Q: The target is a putative 4-hydroxy-4-methyl-2-oxoglutarate aldolase from Ilumatobacteraceae.

Target sequence: MSHAFTQLEQHDTPTIANAIQGLGIRPATSGFTRPPVGAVFPTIPAIVGRAVTVTITSFEPFDDPAAEQAAMLPLYAAVAAVEGPKIVVVQDLDQGPGCLWGEVNSTICQAMGALGVVTDGLVRDLNEVGPMGFQYLARGVGVARANTKVTSTGVPVEVGGCRFESGDIVQADRHGAVVVPGDRIDDVLAAAERVTTREQTLLDWVRSDEFDPAELADRRARH

Starting minibinder: MSEREERLLKIIEELLDMISNLLKAAEKDPDLREAFGGDYADALERLLDEFENMLETRPDPNNGDVKEIRRRIREVRDELKKFR

In silico complex, binder last:
Amino acid sequence: MSHAFTQLEQHDTPTIANAIQGLGIRPATSGFTRPPVGAVFPTIPAIVGRAVTVTITSFEPFDDPAAEQAAMLPLYAAVAAVEGPKIVVVQDLDQGPGCLWGEVNSTICQAMGALGVVTDGLVRDLNEVGPMGFQYLARGVGVARANTKVTSTGVPVEVGGCRFESGDIVQADRHGAVVVPGDRIDDVLAAAERVTTREQTLLDWVRSDEFDPAELADRRARH
Amino acid sequence: MSEREERLLKIIEELLDMISNLLKAAEKDPDLREAFGGDYADALERLLDEFENMLETRPDPNNGDVKEIRRRIREVRDELKKFR
């Protein structure tokens, strides 16, 4: 598992998405995030980890100071319960105006092996989190703290139009996130290598003295 | 002890305080106590186990601050057992 994750990290998400599409093992429109969910730190290389799925509400204030103080504990517990590299996937059921994630969540979750968060909510503390190497994929960057209440952990979530289940293998980089079929990971890696090789062969020809635009359609079809 | 290690120890202390405060609140609130039970309590025990693992694999596990945090983990684990 860890070796396969390292191999996946060698490719970007478009290459992995192309590999999965070429295998024909799921609908071409499934398994990846869409705008406005996007990467906040474009220089962080691809990360690969198991999804820790969480739903939250973000709008209604807390009734009790003890509950407010403890609001994030169920999320931290869910992160701790997963072995190895992980990515926290947070669906904001309210789509509220406040930020559900910042430096404190990033620091705690990173210490427990999380590589980043993927959310349809807002995030903040970019000056502090960027240097940590913890990736944010988010609906956007915001200013104020949300009233974040964890409602469920480990359930299927939908973020950026993509369904995530707890334990899914997720790859994320500056383009977005893609769910990698865990039972087909060797096939995906082999296909990703073929995609990379074909593209390099085509580009080498395009850059060569032998390049002829009239041949382009035929060369692309032959791969 | 490095600044990164000091920060981790402070985070563990903060989380232990949060768990302890939740357990105290749950003693007084039947709805909160019911929500706390079962799989949630199991996950908190796993979190305490992870804290212990982080402390045991350090270069100096007999450091005074580390020993104090380990004592606190045991105390919180005992408190958690009352709600299982």
């Amino acid at each position: 598992m860890s070796h396969a994750f390292t191999q996946l990290e060698q490719h970007d998400t478009p290459t992995i998405a192309n590999a999965i599409q070429g295998l024909g093992i799921r609908p071409a429109t499934s398994g990846f995030t869409r705008p406005p969910v996007g990467a906040v730190f474009p220089t962080i290389p691809a990360i690969v980890g198991r999804a820790v799925t969480v739903t939250i509400t973000s709008f209604e204030p807390f009734d009790d100071p003890a509950a407010e103080q403890a609001a994030m504990l169920p999320l931290y517990a869910a992160v701790a319960a997963v072995e190895g590299p992980k990515i926290v996937v947070v669906q904001d059921l309210d789509q509220g105006p406040g930020c559900l994630w910042g430096e404190v969540n990033s620091t705690i979750c990173q210490a427990m092996g999380a590589l980043g968060v993927v959310t349809d909510g807002l995030v903040r503390d970019l000056n502090e989190v960027g240097p940590m190497g913890f990736q944010y994929l988010a609906r956007g960057v915001g200013v104020a703290r949300a009233n974040t209440k964890v409602t469920s952990t480990g359930v299927p979530v939908e973020v950026g139009g993509c369904r995530f289940e707890s334990g899914d293998i997720v790859q994320a980089d500056r383009h977005g996130a893609v769910v990698v079929p865990g039972d087909r990971i060797d096939d995906v890696l082999a296909a990703a290598e073929r995609v990379t090789t074909r593209e390099q062969t085509l580009l080498d020809w395009v850059r060569s003295d032998e390049f002829d635009p009239a041949e382009l359609a035929d060369r692309r079809a032959r791969h | 002890m490095s600044e990164r290690e000091e920060r981790l120890l402070k985070i563990i202390e903060e989380l232990l305080d949060m768990i302890s405060n939740l357990l105290k609140a749950a003693e007084k609130d039947p709805d909160l106590r019911e929500a706390f039970g079962g799989d949630y309590a199991d996950a908190l025990e796993r979190l305490l186990d992870e804290f212990e693992n982080m402390l045991e694999t350090r270069p100096d596990p007999n450091n005074g601050d580390v020993k104090e945090i380990r004592r606190r983990i045991r105390e919180v684990r005992d408190e958690l057992k009352k709600f299982r």

A: All structures and changes in binding here are computed predictions, not measurements.

Q: Would L15M/A43V likely compromise the binder's hold on the target?

A: Yes, the predicted hold weakens. In the starting binder, Leu15 on helix 1 rests against target Tyr76 and Ile108, while Ala43 on helix 3 meets target Ala77. Reshaping these side chains may spoil the fit, but the candidate cannot be placed reliably, and neither mutation is isolated. The start remains the working design.

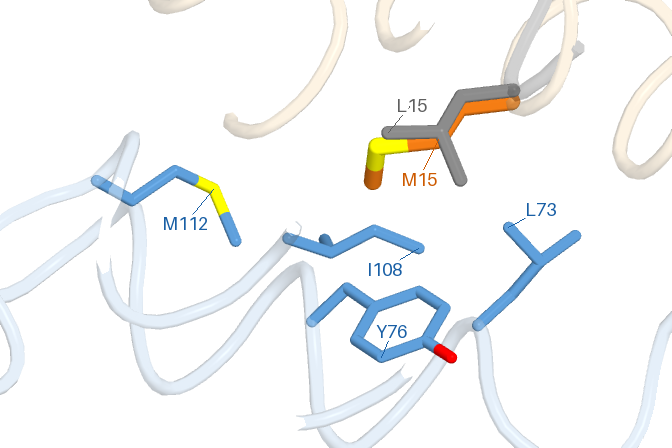
L15M is shown with the old side chain gray, the new one orange, and target Leu73, Tyr76, Ile108 and Met112 blue. Only one of the repeated predictions is pictured each time, with dashes for its possible hydrogen bonds; the description keeps to bonds found in a majority of the models.

Q: Compared with the working design, does L15K/I19V/L22V improve binding?

A: No, predicted binding declines. Along helix 1, Leu15 touches target Tyr76 and Ile108, Ile19 meets target Leu73, and Leu22 meets target Ala70. The new contacts are uncertain, but adding a charge and shortening two side chains plausibly erodes this nonpolar stripe.

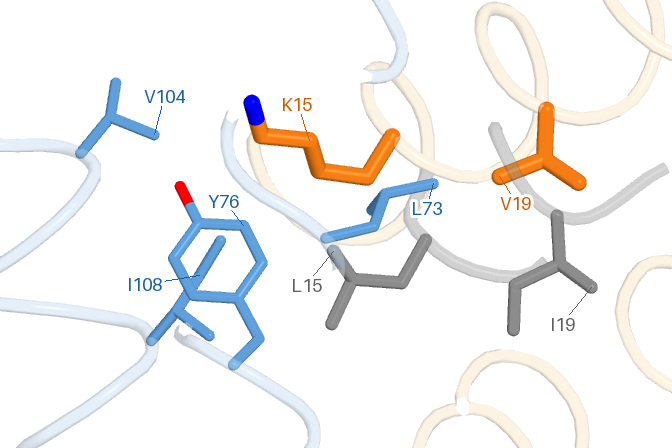
L15K and I19V appear with target Leu73, Tyr76, Val104 and Ile108.

Q: Is R7E/L8V/Y40R a gain-of-affinity change?

A: No, it reduces predicted affinity. Binder Arg7 and Leu8 only graze target Thr107 and Ala111, respectively, whereas Tyr40 on helix 3 lies against target Pro74. Aromatic rings pair well with proline, so losing this one may matter, though no dependable bound structure emerges.

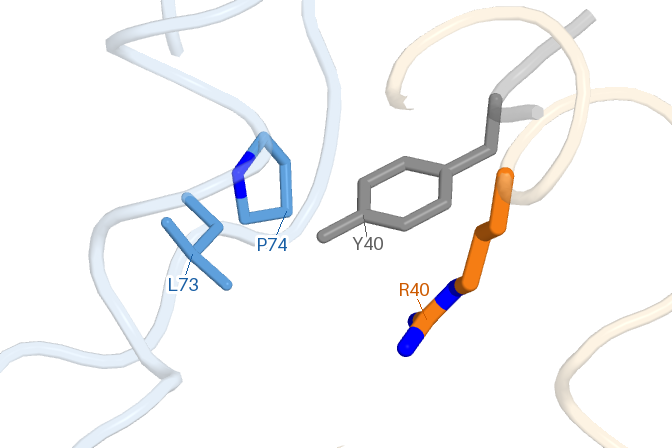
Y40R is shown beside target Leu73 and Pro74.

Q: Does R7H/L8E make this a better binder?

A: No, it is predicted to be worse. The original helix 1 residues only brush target Thr107 and Ala111, and their replacements cannot be located with confidence, so the contacts do not explain the loss.

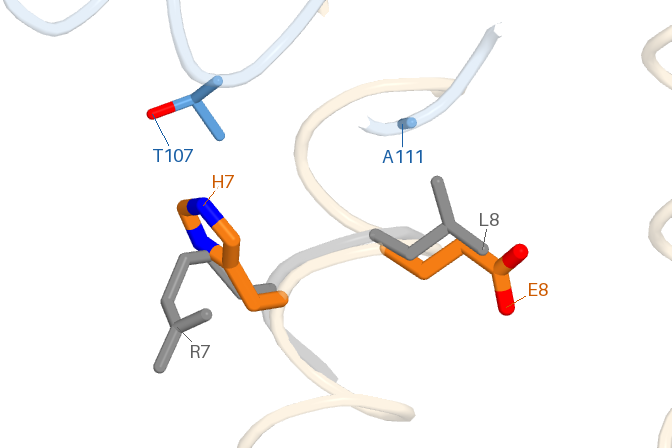
R7H/L8E is laid onto the working design's pose, near target Thr107 and Ala111.

Q: Is the effect of Y40H on affinity enhancing, neutral or detrimental?

A: Detrimental, as modelled. This isolates binder Tyr40, the partner of target Pro74. Histidine's smaller, more polar ring probably covers the proline less well, although its placement is unresolved.

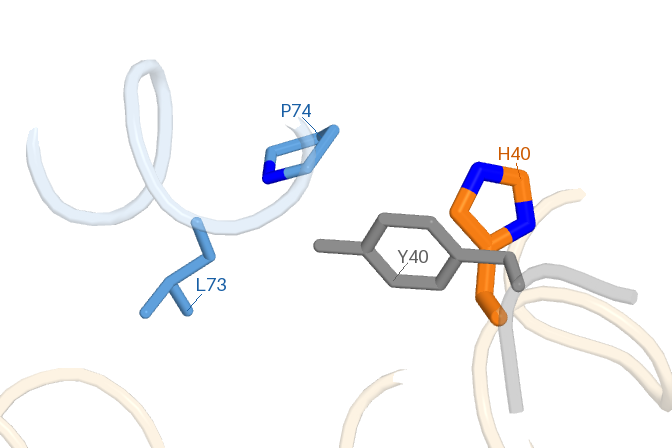
Y40H appears with target Leu73 and Pro74.

Q: How would L15E/Y40F/R46P change the binder's engagement with the target?

A: It weakens predicted engagement. Binder Leu15 ordinarily meets target Tyr76 and Ile108, Tyr40 meets target Pro74, and Arg46 meets target Ala81. Glutamate brings charge to a nonpolar patch, phenylalanine drops a hydroxyl, and proline may disrupt helix 3. With no trustworthy pose, any of these could contribute.

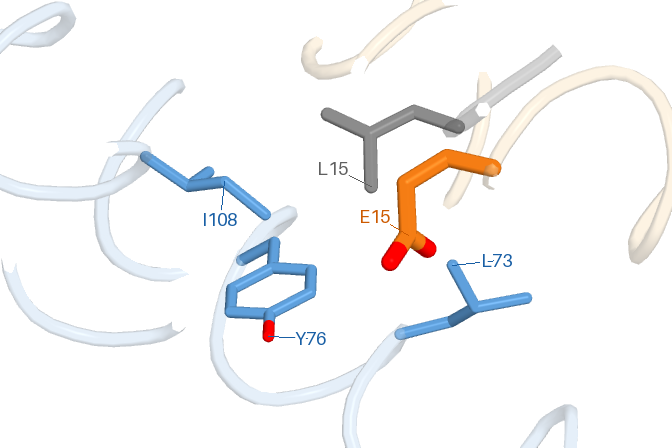
L15E is drawn among target Leu73, Tyr76 and Ile108.

Q: Would A25I/M54W be likely to loosen the binder's grip?

A: Yes, a looser grip is expected. Ala25 on helix 1 skims target Ala66, and Met54 on helix 3 lies against target Met112. Both replacements are bulkier and might crowd the interface, but how this candidate docks is unclear.

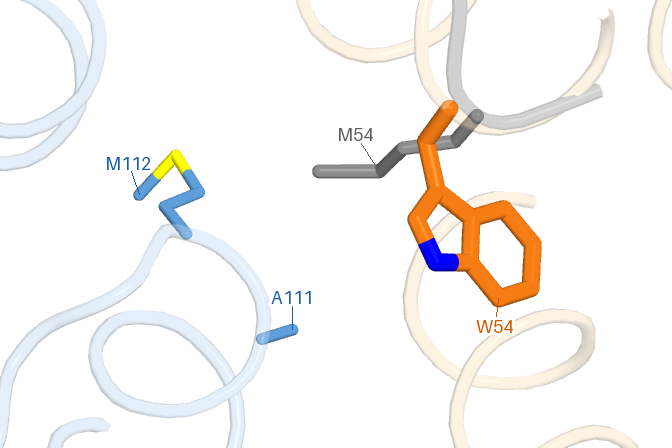
M54W is shown near target Ala111 and Met112.

Q: Does the L44K/L47I candidate bind better than the working design?

A: No, predicted binding falls sharply. On helix 3, Leu44 lightly touches target Ala77 and Leu47 sits against target Ala80. A charged lysine and an isoleucine, which branches close to the backbone, may both suit this alanine-rich surface poorly. Their own contacts remain uncertain.

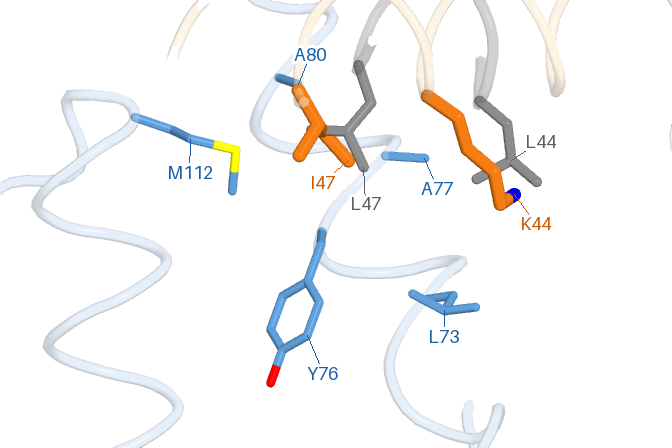
L44K/L47I appears with target Leu73, Tyr76, Ala77, Ala80 and Met112.

Q: Does N21L gain affinity?

A: No, computed affinity drops. Asn21 on helix 1 just reaches target Gln69. A polar side chain may suit that neighbor better than leucine, but such a faint contact explains little, and the candidate has no reliable pose.

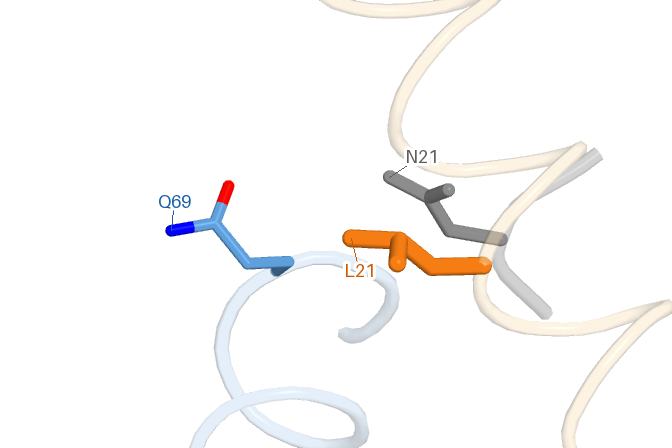
N21L is drawn beside target Gln69.

Q: Is the binder any better with L47T?

A: No, it is predicted to be far worse. Binder Leu47 supplies nonpolar contact with target Ala80. Threonine's placement is uncertain, but it is shorter, more polar and less favorable in a helix. Together with the isoleucine candidate, this suggests that leucine's shape matters here.

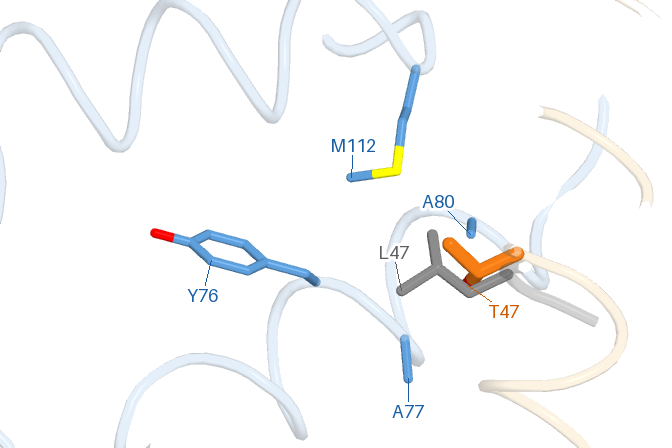
L47T is shown with target Tyr76, Ala77, Ala80 and Met112.

Q: How would you classify I11A/L47R: enhancing, neutral or detrimental?

A: Detrimental to predicted affinity. Ile11 on helix 1 contacts target Thr107 and Ile108, and alanine removes most of that side chain. Arginine puts a charge where binder Leu47 meets target Ala80. Either could cost nonpolar packing, though the new arrangement is unresolved.

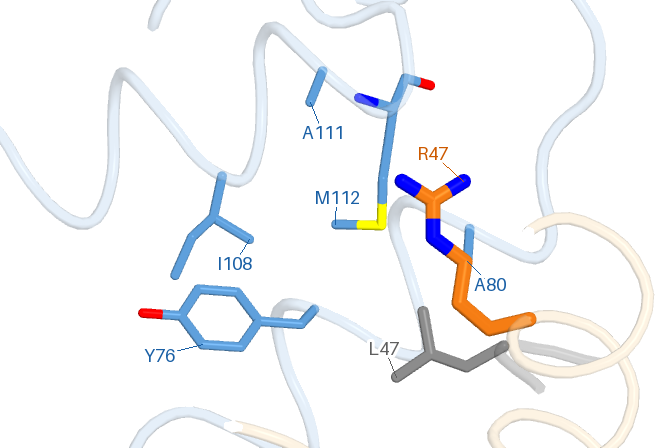
L47R is overlaid on the working design's pose, with target Tyr76, Ala80, Ile108, Ala111 and Met112.

Q: What would L15W do to engagement with the target?

A: It greatly weakens modelled engagement. Binder Leu15 fits against target Tyr76 and Ile108, while the tryptophan candidate finds no convincing placement. Since candidates carrying methionine, lysine or glutamate here also lose, the site probably needs leucine's size and shape as well as its hydrophobicity.

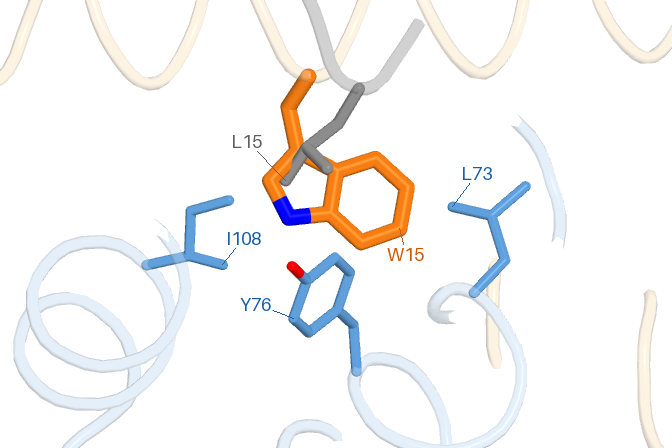
L15W appears among target Leu73, Tyr76 and Ile108.

Q: Would N21L/Y40K likely compromise the hold on the target?

A: Yes, severely, according to the prediction. N21L is already unfavorable alone, near target Gln69, and Y40K also removes the ring lying on target Pro74. The two costs may add up, although the resulting contacts are unknown.

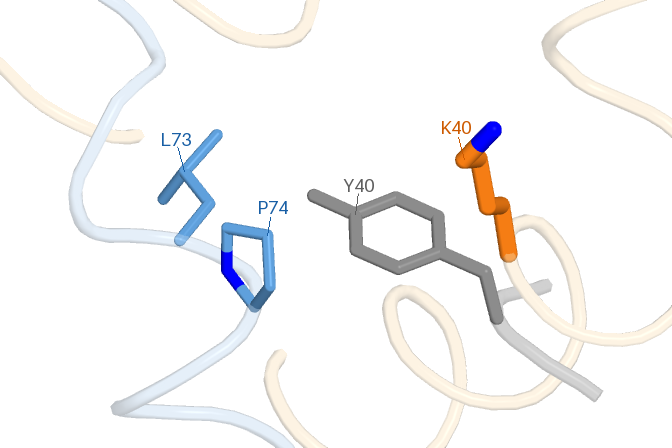
Y40K is drawn with target Leu73 and Pro74.

Q: Against the working design, does M18F improve binding?

A: No, computed binding declines. Met18 on helix 1 leans on target Leu73. A rigid ring may fit there less readily than flexible methionine, but there is no dependable pose to confirm it. The working design is still the starting sequence.

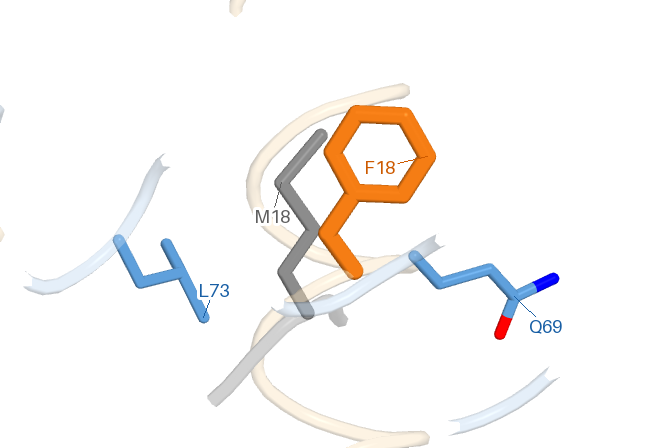
M18F is shown beside target Gln69 and Leu73.

Q: Is I11V/N53K a gain-of-affinity pair?

A: Yes, predicted affinity improves greatly, and this becomes the working design. Where binder Ile11 touches target Thr107 and Ile108, the smaller Val11 touches target Ile108 and Ala111. On helix 3, Asn53 has no lasting partner, but Lys53 forms a salt bridge with target Glu83.

The binder also shifts: its Leu22 gains contact with target Ala66, its Tyr40 with target Ala70, and its Ala43 with target Pro74, while its Ile19 leaves target Leu73. Both the charge pairing and the new seating may help, and neither mutation can take sole credit.

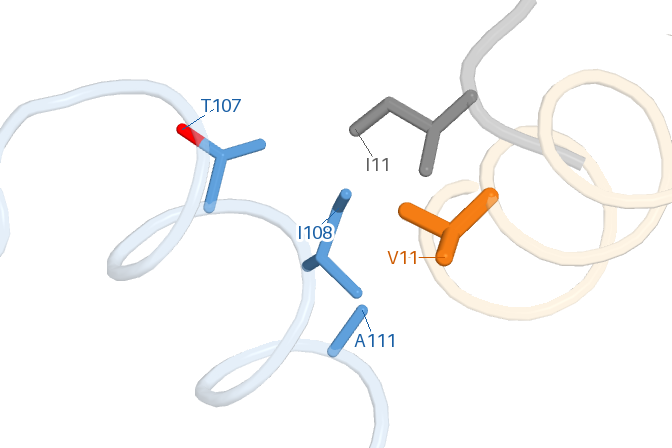
I11V appears with target Thr107, Ile108 and Ala111.

Q: Does adding E50A make a better binder?

A: Yes, in the prediction it does, and it is carried forward. Glu50 on helix 3 lies against target Ala80 and Ala81, whereas Ala50 touches only target Ala80. A small, helix-favoring residue probably suits this nonpolar spot better than a carboxylate. Elsewhere, binder Ile19 regains target Leu73, binder Met18 loses target Gln69, and binder Tyr40 trades packing against target Ala70 for a hydrogen bond to its backbone.

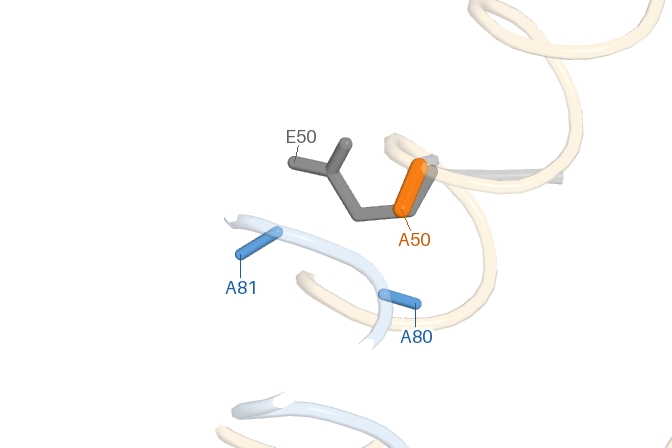
E50A is drawn beside target Ala80 and Ala81.

Q: Is D31S/M54L enhancing, neutral or detrimental?

A: Strongly detrimental to predicted affinity, so it is not kept. Binder Met54 reaches target Ala80 and Met112, but Leu54 makes no stable contact. Position 31 on helix 2 has no steady partner before or after. Losing methionine's reach is the likelier cause, though D31S cannot be excluded.

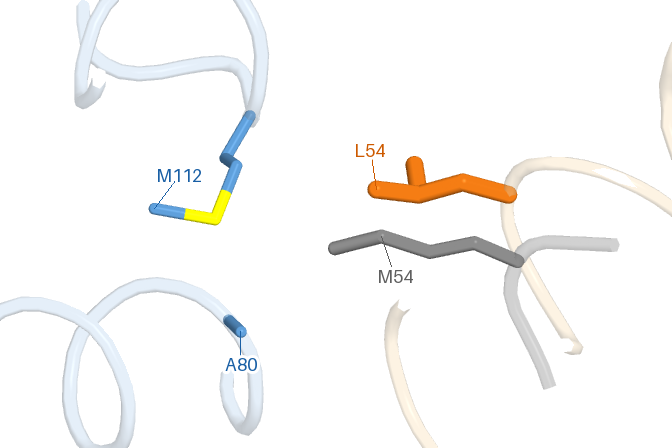
M54L is shown with target Ala80 and Met112.

Q: How would A35M/A43S/E79M change engagement?

A: It strengthens predicted engagement, and all three mutations join the working design. Binder Ser43 rests on target Pro74 just as Ala43 does. Binder positions 35, on helix 2, and 79, on helix 4, make no persistent target contact in either version, so the contacts leave this gain unexplained.

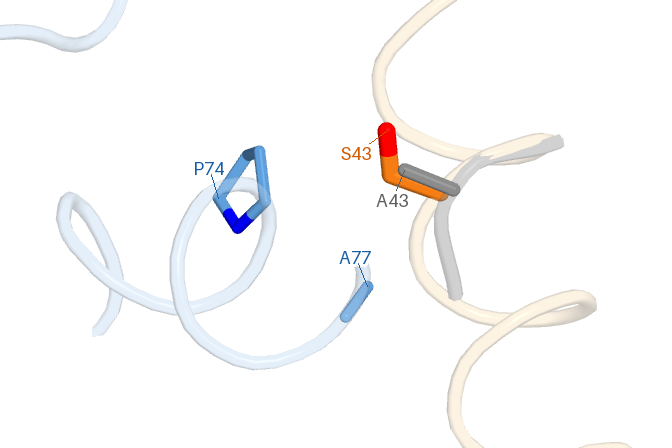
A43S appears beside target Pro74 and Ala77.

Q: Which design comes out best overall?

A: The one carrying I11V/A35M/A43S/E50A/N53K/E79M. It is predicted to bind far better than the start, with a confidently modelled interface.

Its sequence is: MSEREERLLKVIEELLDMISNLLKAAEKDPDLREMFGGDYADSLERLLDAFEKMLETRPDPNNGDVKEIRRRIREVRDMLKKFR

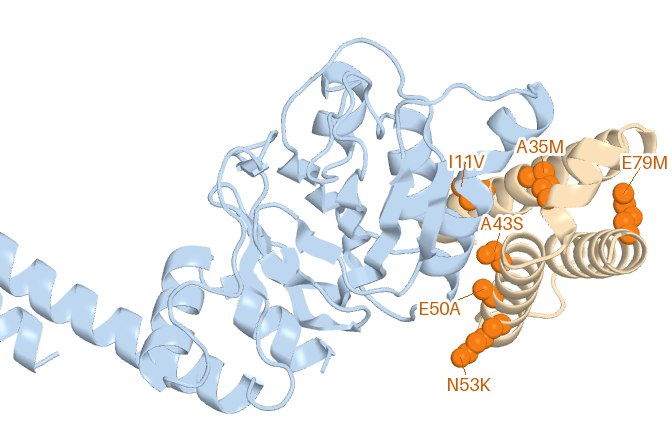
The final complex is shown with the target pale blue, the binder pale orange, and side chains that differ from the start as orange spheres.

Q: What does this target want from a binder?

A: The predictions favor closely fitted nonpolar side chains on binder helices 1 and 3. On helix 1, Val11 and Leu15 cover the patch formed by target Tyr76, Ile108 and Ala111, Met18 and Ile19 share target Leu73, and Leu22 meets target Ala66 and Ala70.

On helix 3, they favor tyrosine at 40, with its ring on target Pro74 and a hydrogen bond to the backbone of target Ala70. Leucines at 44 and 47 cover target Leu73 and Ala77, small residues fit at 43 and 50, and a long, flexible methionine at 54 reaches target Ala80 and Met112. Lysine at 53 complements target Glu83, though its benefit is seen only together with I11V.

The predictions disfavor tryptophan at binder position 15, phenylalanine at 18, leucine at 21, histidine at 40 and threonine at 47. Combined mutations also argue, less directly, against putting charge at 15, 40, 44 or 47, placing proline in helix 3, or replacing Met54.